User: The target is a CN hydrolase domain-containing protein from Mesorhizobium, possibly just one domain of it, and the binder is a nanobody, numbered sequentially.

Target: MPNVDGRLRRRKIVEIAPWRATCIQMRSELAMPARNPLEAWEIINRNVKRAVDLIEHACNSPQPPRLVVLPEFAFQGPPHKDDIATWLSKACDTIPGRITEPLQKIAQKRGIYVAGNLFESDPRWPGRFFNSCFLVAPNG

Starting nanobody: EVQLVESGGGLVQAGGSLRLSCAASGSTVSTSQVGWYRQAPGKQRVVVASIFSRGRPLYSNSVKGRFTISRDNAKNTVYLQMNSLKPEDTAVYYCWLLDTDIKDYWGQGTQVTVSS

The predicted pose of the binder on its target:
């Protein structure tokens, strides 16, 4: 970097070793058509199981990743026709929560980062939900 | 390794009550999602009630207000109190547990028969 007297100030360059990221492609079941939270969470649980299985498979490859990225709508699907109150009660989760707990577990087991998104409820903000991104570190 | 042992099923008159119990071993009820499913003759197995490690119990519309799921974490046991039973509640009732690895486990089922 240049300094104030016009001479360039050399900043320390930290080399980062190459690392692999894997983007997961998965077909998720949609939670929107579910009639109640019980049915929605059967669907969400299956989607989480599928995601964990695909992450495990990616990590078993000859060149395992350091980062796995899950697709948008991987767990719940889009809310589409549901109003805010319905989606909140039916499919939204906290972070950390029921969806991220298994992701934290596999991230720790495999020493990887897991990135994803989900529709988040937060008790501090009743009556609304968020389309949230998360990153799970390998320490859980 | 994980075992779910149901009890409390039987024959009961319409309007009566039964309490199902499910003793779990090899897994921890308090950290799991637990629930009850039922399968009526010729029908698919469907969820009746569920409770997460955190949060309120959830019920299907057909049983809400009549059935109560609960758990005793010290005894590692799940219960289903079934009141105001109807002939359409006749089914094999299965205890279900989803552990923290998203592995599910099933009991062998207990028959509930509600006569009119």

Where is the site?

Advisor: It spans the target's helical residues from P37 to V52 and R98 to K109, plus neighboring loops. All structures and binding effects here are a model's predictions, presumably reasonable but not measured.

User: Which way would the nanobody swaps Q33S in CDR1 and D101W in CDR3 move binding?

Advisor: Downward, by prediction. Neither the start nor this mutant has a reliable placement, so contacts cannot explain it. The start remains the baseline.

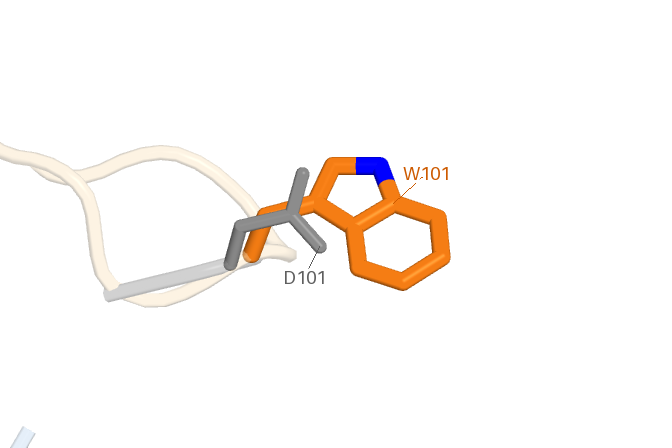
D101W, with no target residue near enough to draw; close-ups show old side chains in gray, new in orange and target residues in blue. The close-ups each come from a single predicted structure, whose polar contacts are dashed; only those that persist from model to model count as bonds in the text.

User: Is S32W, in CDR1, an improvement over the baseline?

Advisor: Yes, a predicted improvement. The nanobody now docks credibly, with W32 against the target's N45, V48, R98, E101 and P102 and hydrogen-bonded to R98's backbone. The broad indole probably anchors it as a small serine cannot. S32W joins the baseline.

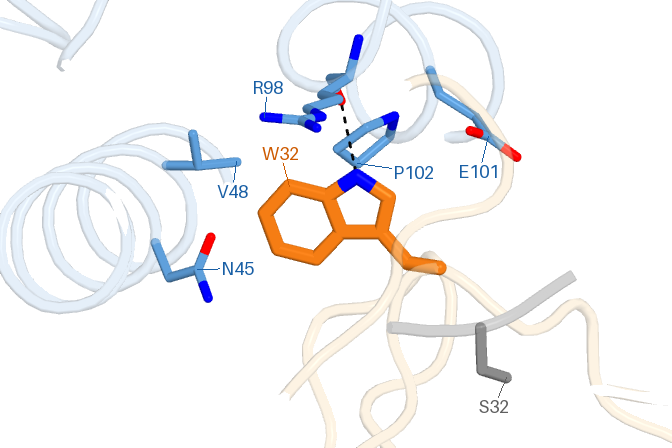
S32W beside target N45, V48, R98, E101 and P102.

User: Might W32D bind more poorly?

Advisor: Yes, far poorer binding is expected. The model can no longer place the nanobody reliably. Aspartate lacks the ring's surface and would presumably put a negative charge near the target's E101.

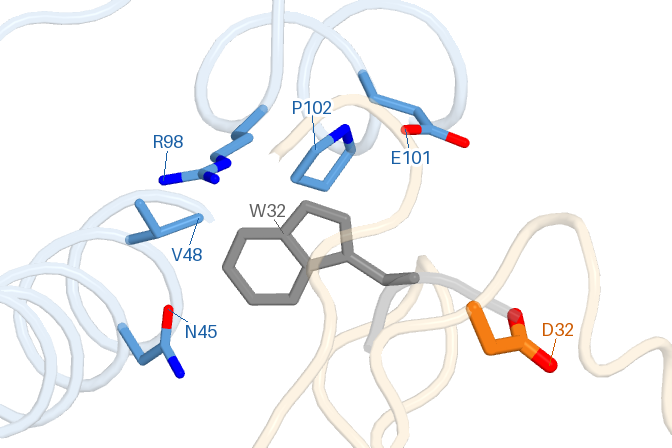
W32D overlaid on the baseline pose, with target N45, V48, R98, E101 and P102.

User: Does W32F with I102D, in CDR3, retain, exceed or fall short of baseline binding?

Advisor: It is predicted to fall far short, and the docking becomes uncertain. Phenylalanine cannot donate tryptophan's hydrogen bond, while aspartate replaces an oily side chain lying against the target's K49 and P102. Either could be responsible.

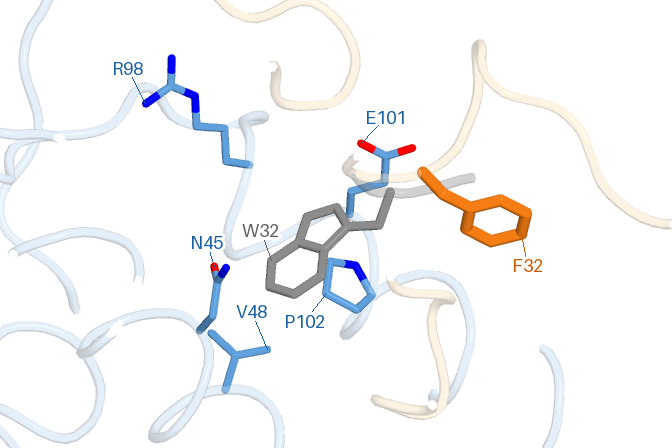
W32F overlaid on the baseline pose, with target N45, V48, R98, E101 and P102.

User: Where would R56E, in CDR2, together with I102V take binding?

Advisor: Upward, in the model, though the contacts don't show why. Position 56 keeps its backbone hydrogen bond to the target's R98, and valine meets K49 and P102 as isoleucine does. Removing a positive charge near R98 may help, but neither swap is isolated. Both enter the baseline.

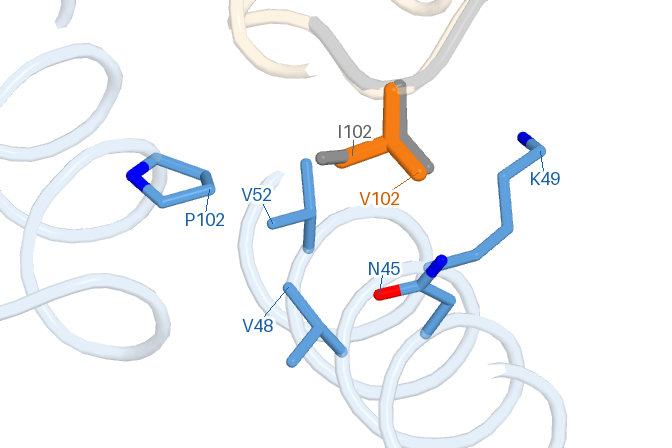
I102V among target N45, V48, K49, V52 and P102.

User: Do G55R and L58P, both in CDR2, improve on that?

Advisor: No, they are a large predicted step backward. G55 grazes the target's R98, whereas arginine finds no lasting partner. L58 rests on target P37, L38 and W41; proline reaches only L38. The nanobody's D101 gains contact with K105, but W32 leaves N45, and the hydrogen bonds from S53 to target E101 and E56 to R98 disappear. Either swap might distort the loop.

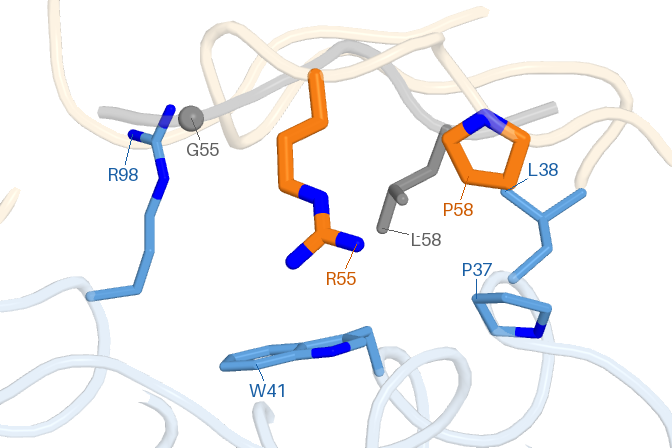
L58P and G55R with target P37, L38, W41 and R98.

User: Should I expect weaker binding from W32Q?

Advisor: Yes, much weaker binding is predicted. Glutamine holds none of tryptophan's contacts steadily, and the nanobody's S53 and E56 lose their hydrogen bonds too. This suggests that the ring helps seat CDR2.

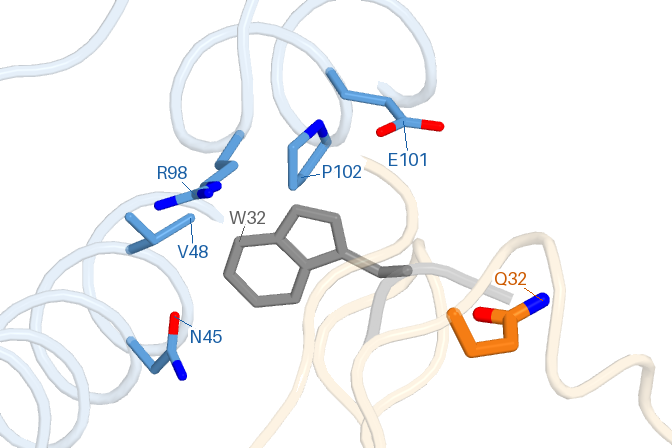
W32Q near target N45, V48, R98, E101 and P102.

User: Does T100L, in CDR3, match, exceed or trail the baseline?

Advisor: It exceeds it in predicted binding. Threonine touches the target's E101 and K105, hydrogen-bonding to the latter. Leucine gives up that bond but also reaches P102. The nanobody's R54 gains a salt bridge to E101 as W32 loses touch with that residue. Extra nonpolar contact and the bridge plausibly outweigh the losses. T100L is carried forward.

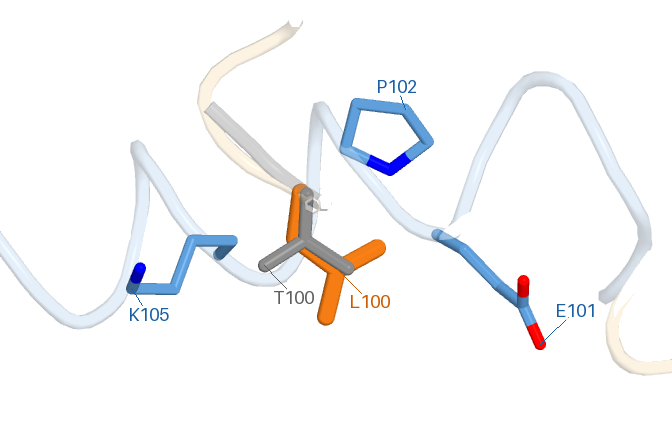
T100L against target E101, P102 and K105.

User: In what direction, if any, would L100P move binding?

Advisor: Downward, the model predicts. Of leucine's target partners, proline keeps only K105. W32 returns to target E101, and R54's salt bridge goes. Proline probably lacks the reach, and may also constrain the loop.

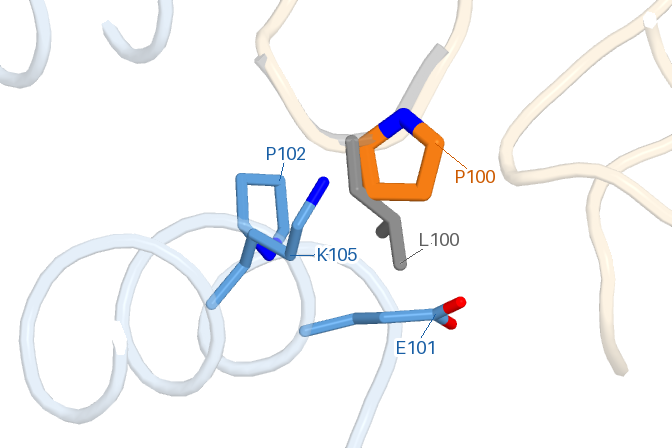
L100P with target E101, P102 and K105.

User: Is the L58S and V102Q mutant an improvement?

Advisor: No, it is a predicted step backward. Serine keeps the target's L38 but loses P37 and W41. Glutamine keeps valine's contacts with K49 and V52 but loses P102, and the nanobody's framework N61 parts from target N36. Both swaps put polar groups on largely nonpolar surfaces, so either may contribute.

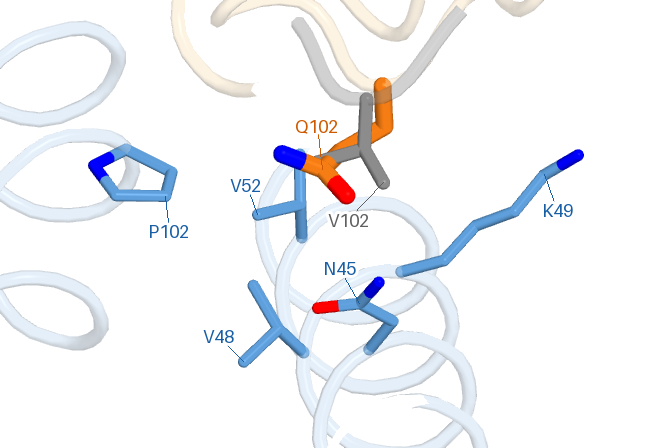
V102Q among target N45, V48, K49, V52 and P102.

User: Might reverting with W32S weaken binding?

Advisor: Yes, poorer binding is expected. Serine makes no lasting target contact where tryptophan fits among N45, V48, R98 and P102. The nanobody's R54 loses its backbone hydrogen bond to R98, and L100 leaves P102. New contacts from its Y37 to E42 and D101 to K105 apparently cannot compensate.

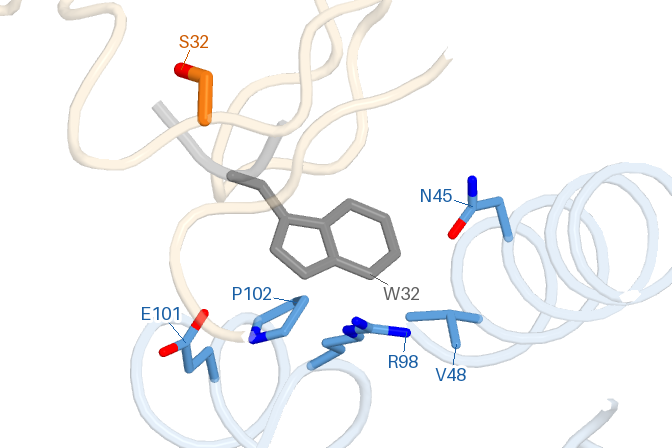
W32S near target N45, V48, R98, E101 and P102.

User: Does L58W with D101N hold on to the baseline's binding?

Advisor: It falls far short in the prediction, with no trustworthy docking. Tryptophan may crowd leucine's place against target P37, L38 and W41, while neutral asparagine cannot form the salt bridges that the nanobody's D101 makes with K105 and K109. Their effects cannot be separated.

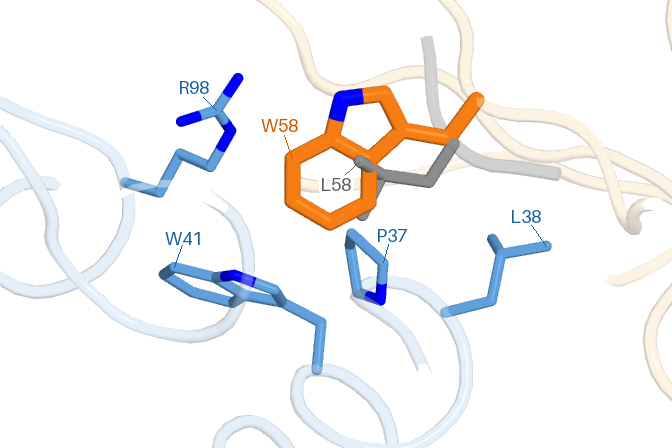
L58W with target P37, L38, W41 and R98.

User: Which way does L100S shift binding?

Advisor: Downward, as modelled. Serine hydrogen-bonds to the target's K105 but gives up leucine's packing against E101, P102 and K105. R54's salt bridge is lost, although W32 regains target E101 and Y37 bonds to E42. As with threonine, a bond to K105 seems worth less than leucine's fit.

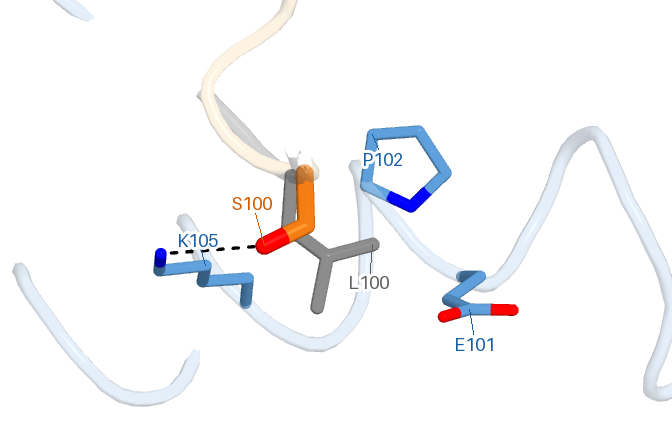
L100S with target E101, P102 and K105.

User: Is E56Q any better than the baseline?

Advisor: No, it is predicted to be on par. The hydrogen bond to the target's R98 uses the nanobody's backbone and survives, so a negative charge here appears unnecessary. The baseline keeps E56.

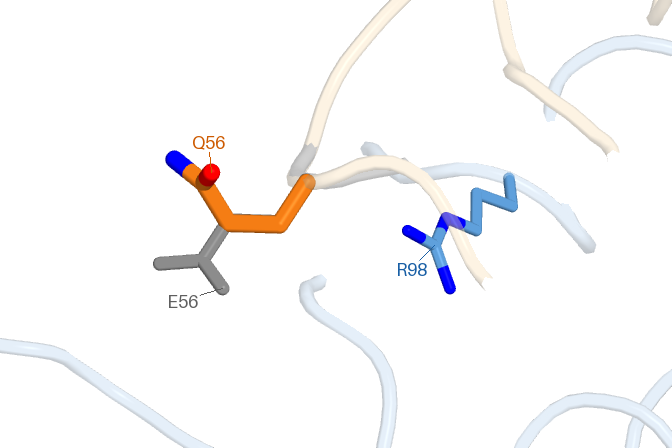
E56Q beside target R98.

User: Might E56D with L100V bind less well?

Advisor: Yes, poorer binding is expected. Aspartate preserves the backbone bond to the target's R98, while valine touches E101 and K105 but misses P102. Again R54's salt bridge goes, as W32 meets target E101 and Y37 bonds to E42. That resemblance to L100S points toward the shorter valine, though E56D may contribute.

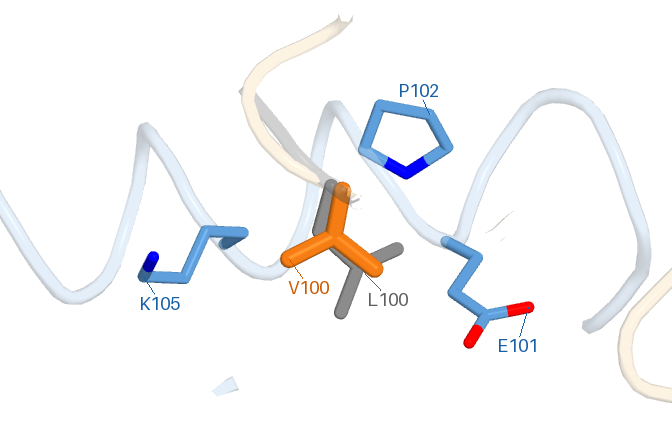
L100V with target E101, P102 and K105.

User: Does F52E, in CDR2, retain, exceed or fall short of baseline binding?

Advisor: It falls short, by prediction. Phenylalanine lies against the target's W41 and R98; glutamate keeps only R98, with no salt bridge. The nanobody's R54 and E56 lose their backbone bonds to R98, and R54 its bridge to E101, despite W32 gaining E101 and Y37 bonding to E42. The ring likely steadies CDR2.

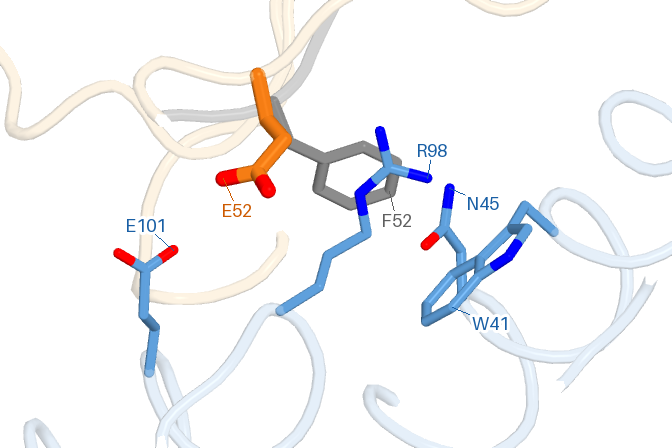
F52E with target W41, N45, R98 and E101.

User: Which design comes out best overall?

Advisor: The one carrying S32W, R56E, T100L and I102V. Its predicted binding is far better than the start's, with moderate confidence in the interface.

Final nanobody: EVQLVESGGGLVQAGGSLRLSCAASGSTVSTWQVGWYRQAPGKQRVVVASIFSRGEPLYSNSVKGRFTISRDNAKNTVYLQMNSLKPEDTAVYYCWLLDLDVKDYWGQGTQVTVSS

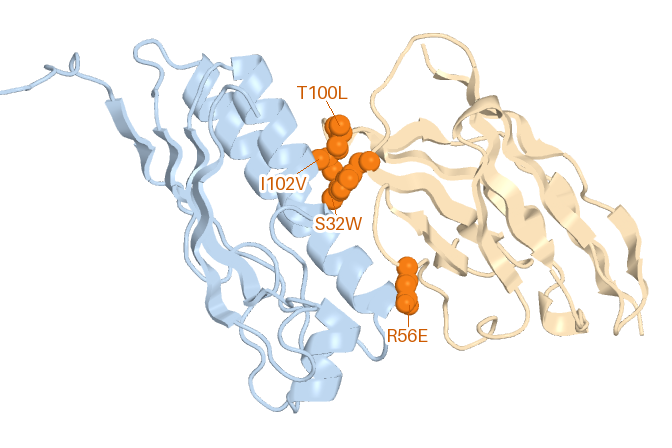
The final complex, with the target pale blue, the nanobody pale orange and changed side chains as orange spheres.

User: What does this target want from a binder?

Advisor: The predictions favor tryptophan at nanobody position 32, offering a broad ring and a hydrogen bond to the target's R98 backbone. They favor leucine at 100, long enough to reach target P102 and accompanied by R54's salt bridge to target E101, and an aromatic at 52 against W41 and R98.

Paired swaps suggest, less firmly, keeping the nanobody's G55, leucine at 58, a compact nonpolar residue at 102, and aspartate at 101 facing the target's K105 and K109. Position 56 binds through its backbone and accepts glutamate or glutamine.

The model disfavors small or polar replacements at 32, shorter side chains at 100 and glutamate at 52. Even where the target's surface is charged, trading a well-fitted hydrophobic side chain for a polar one tends to lower predicted binding.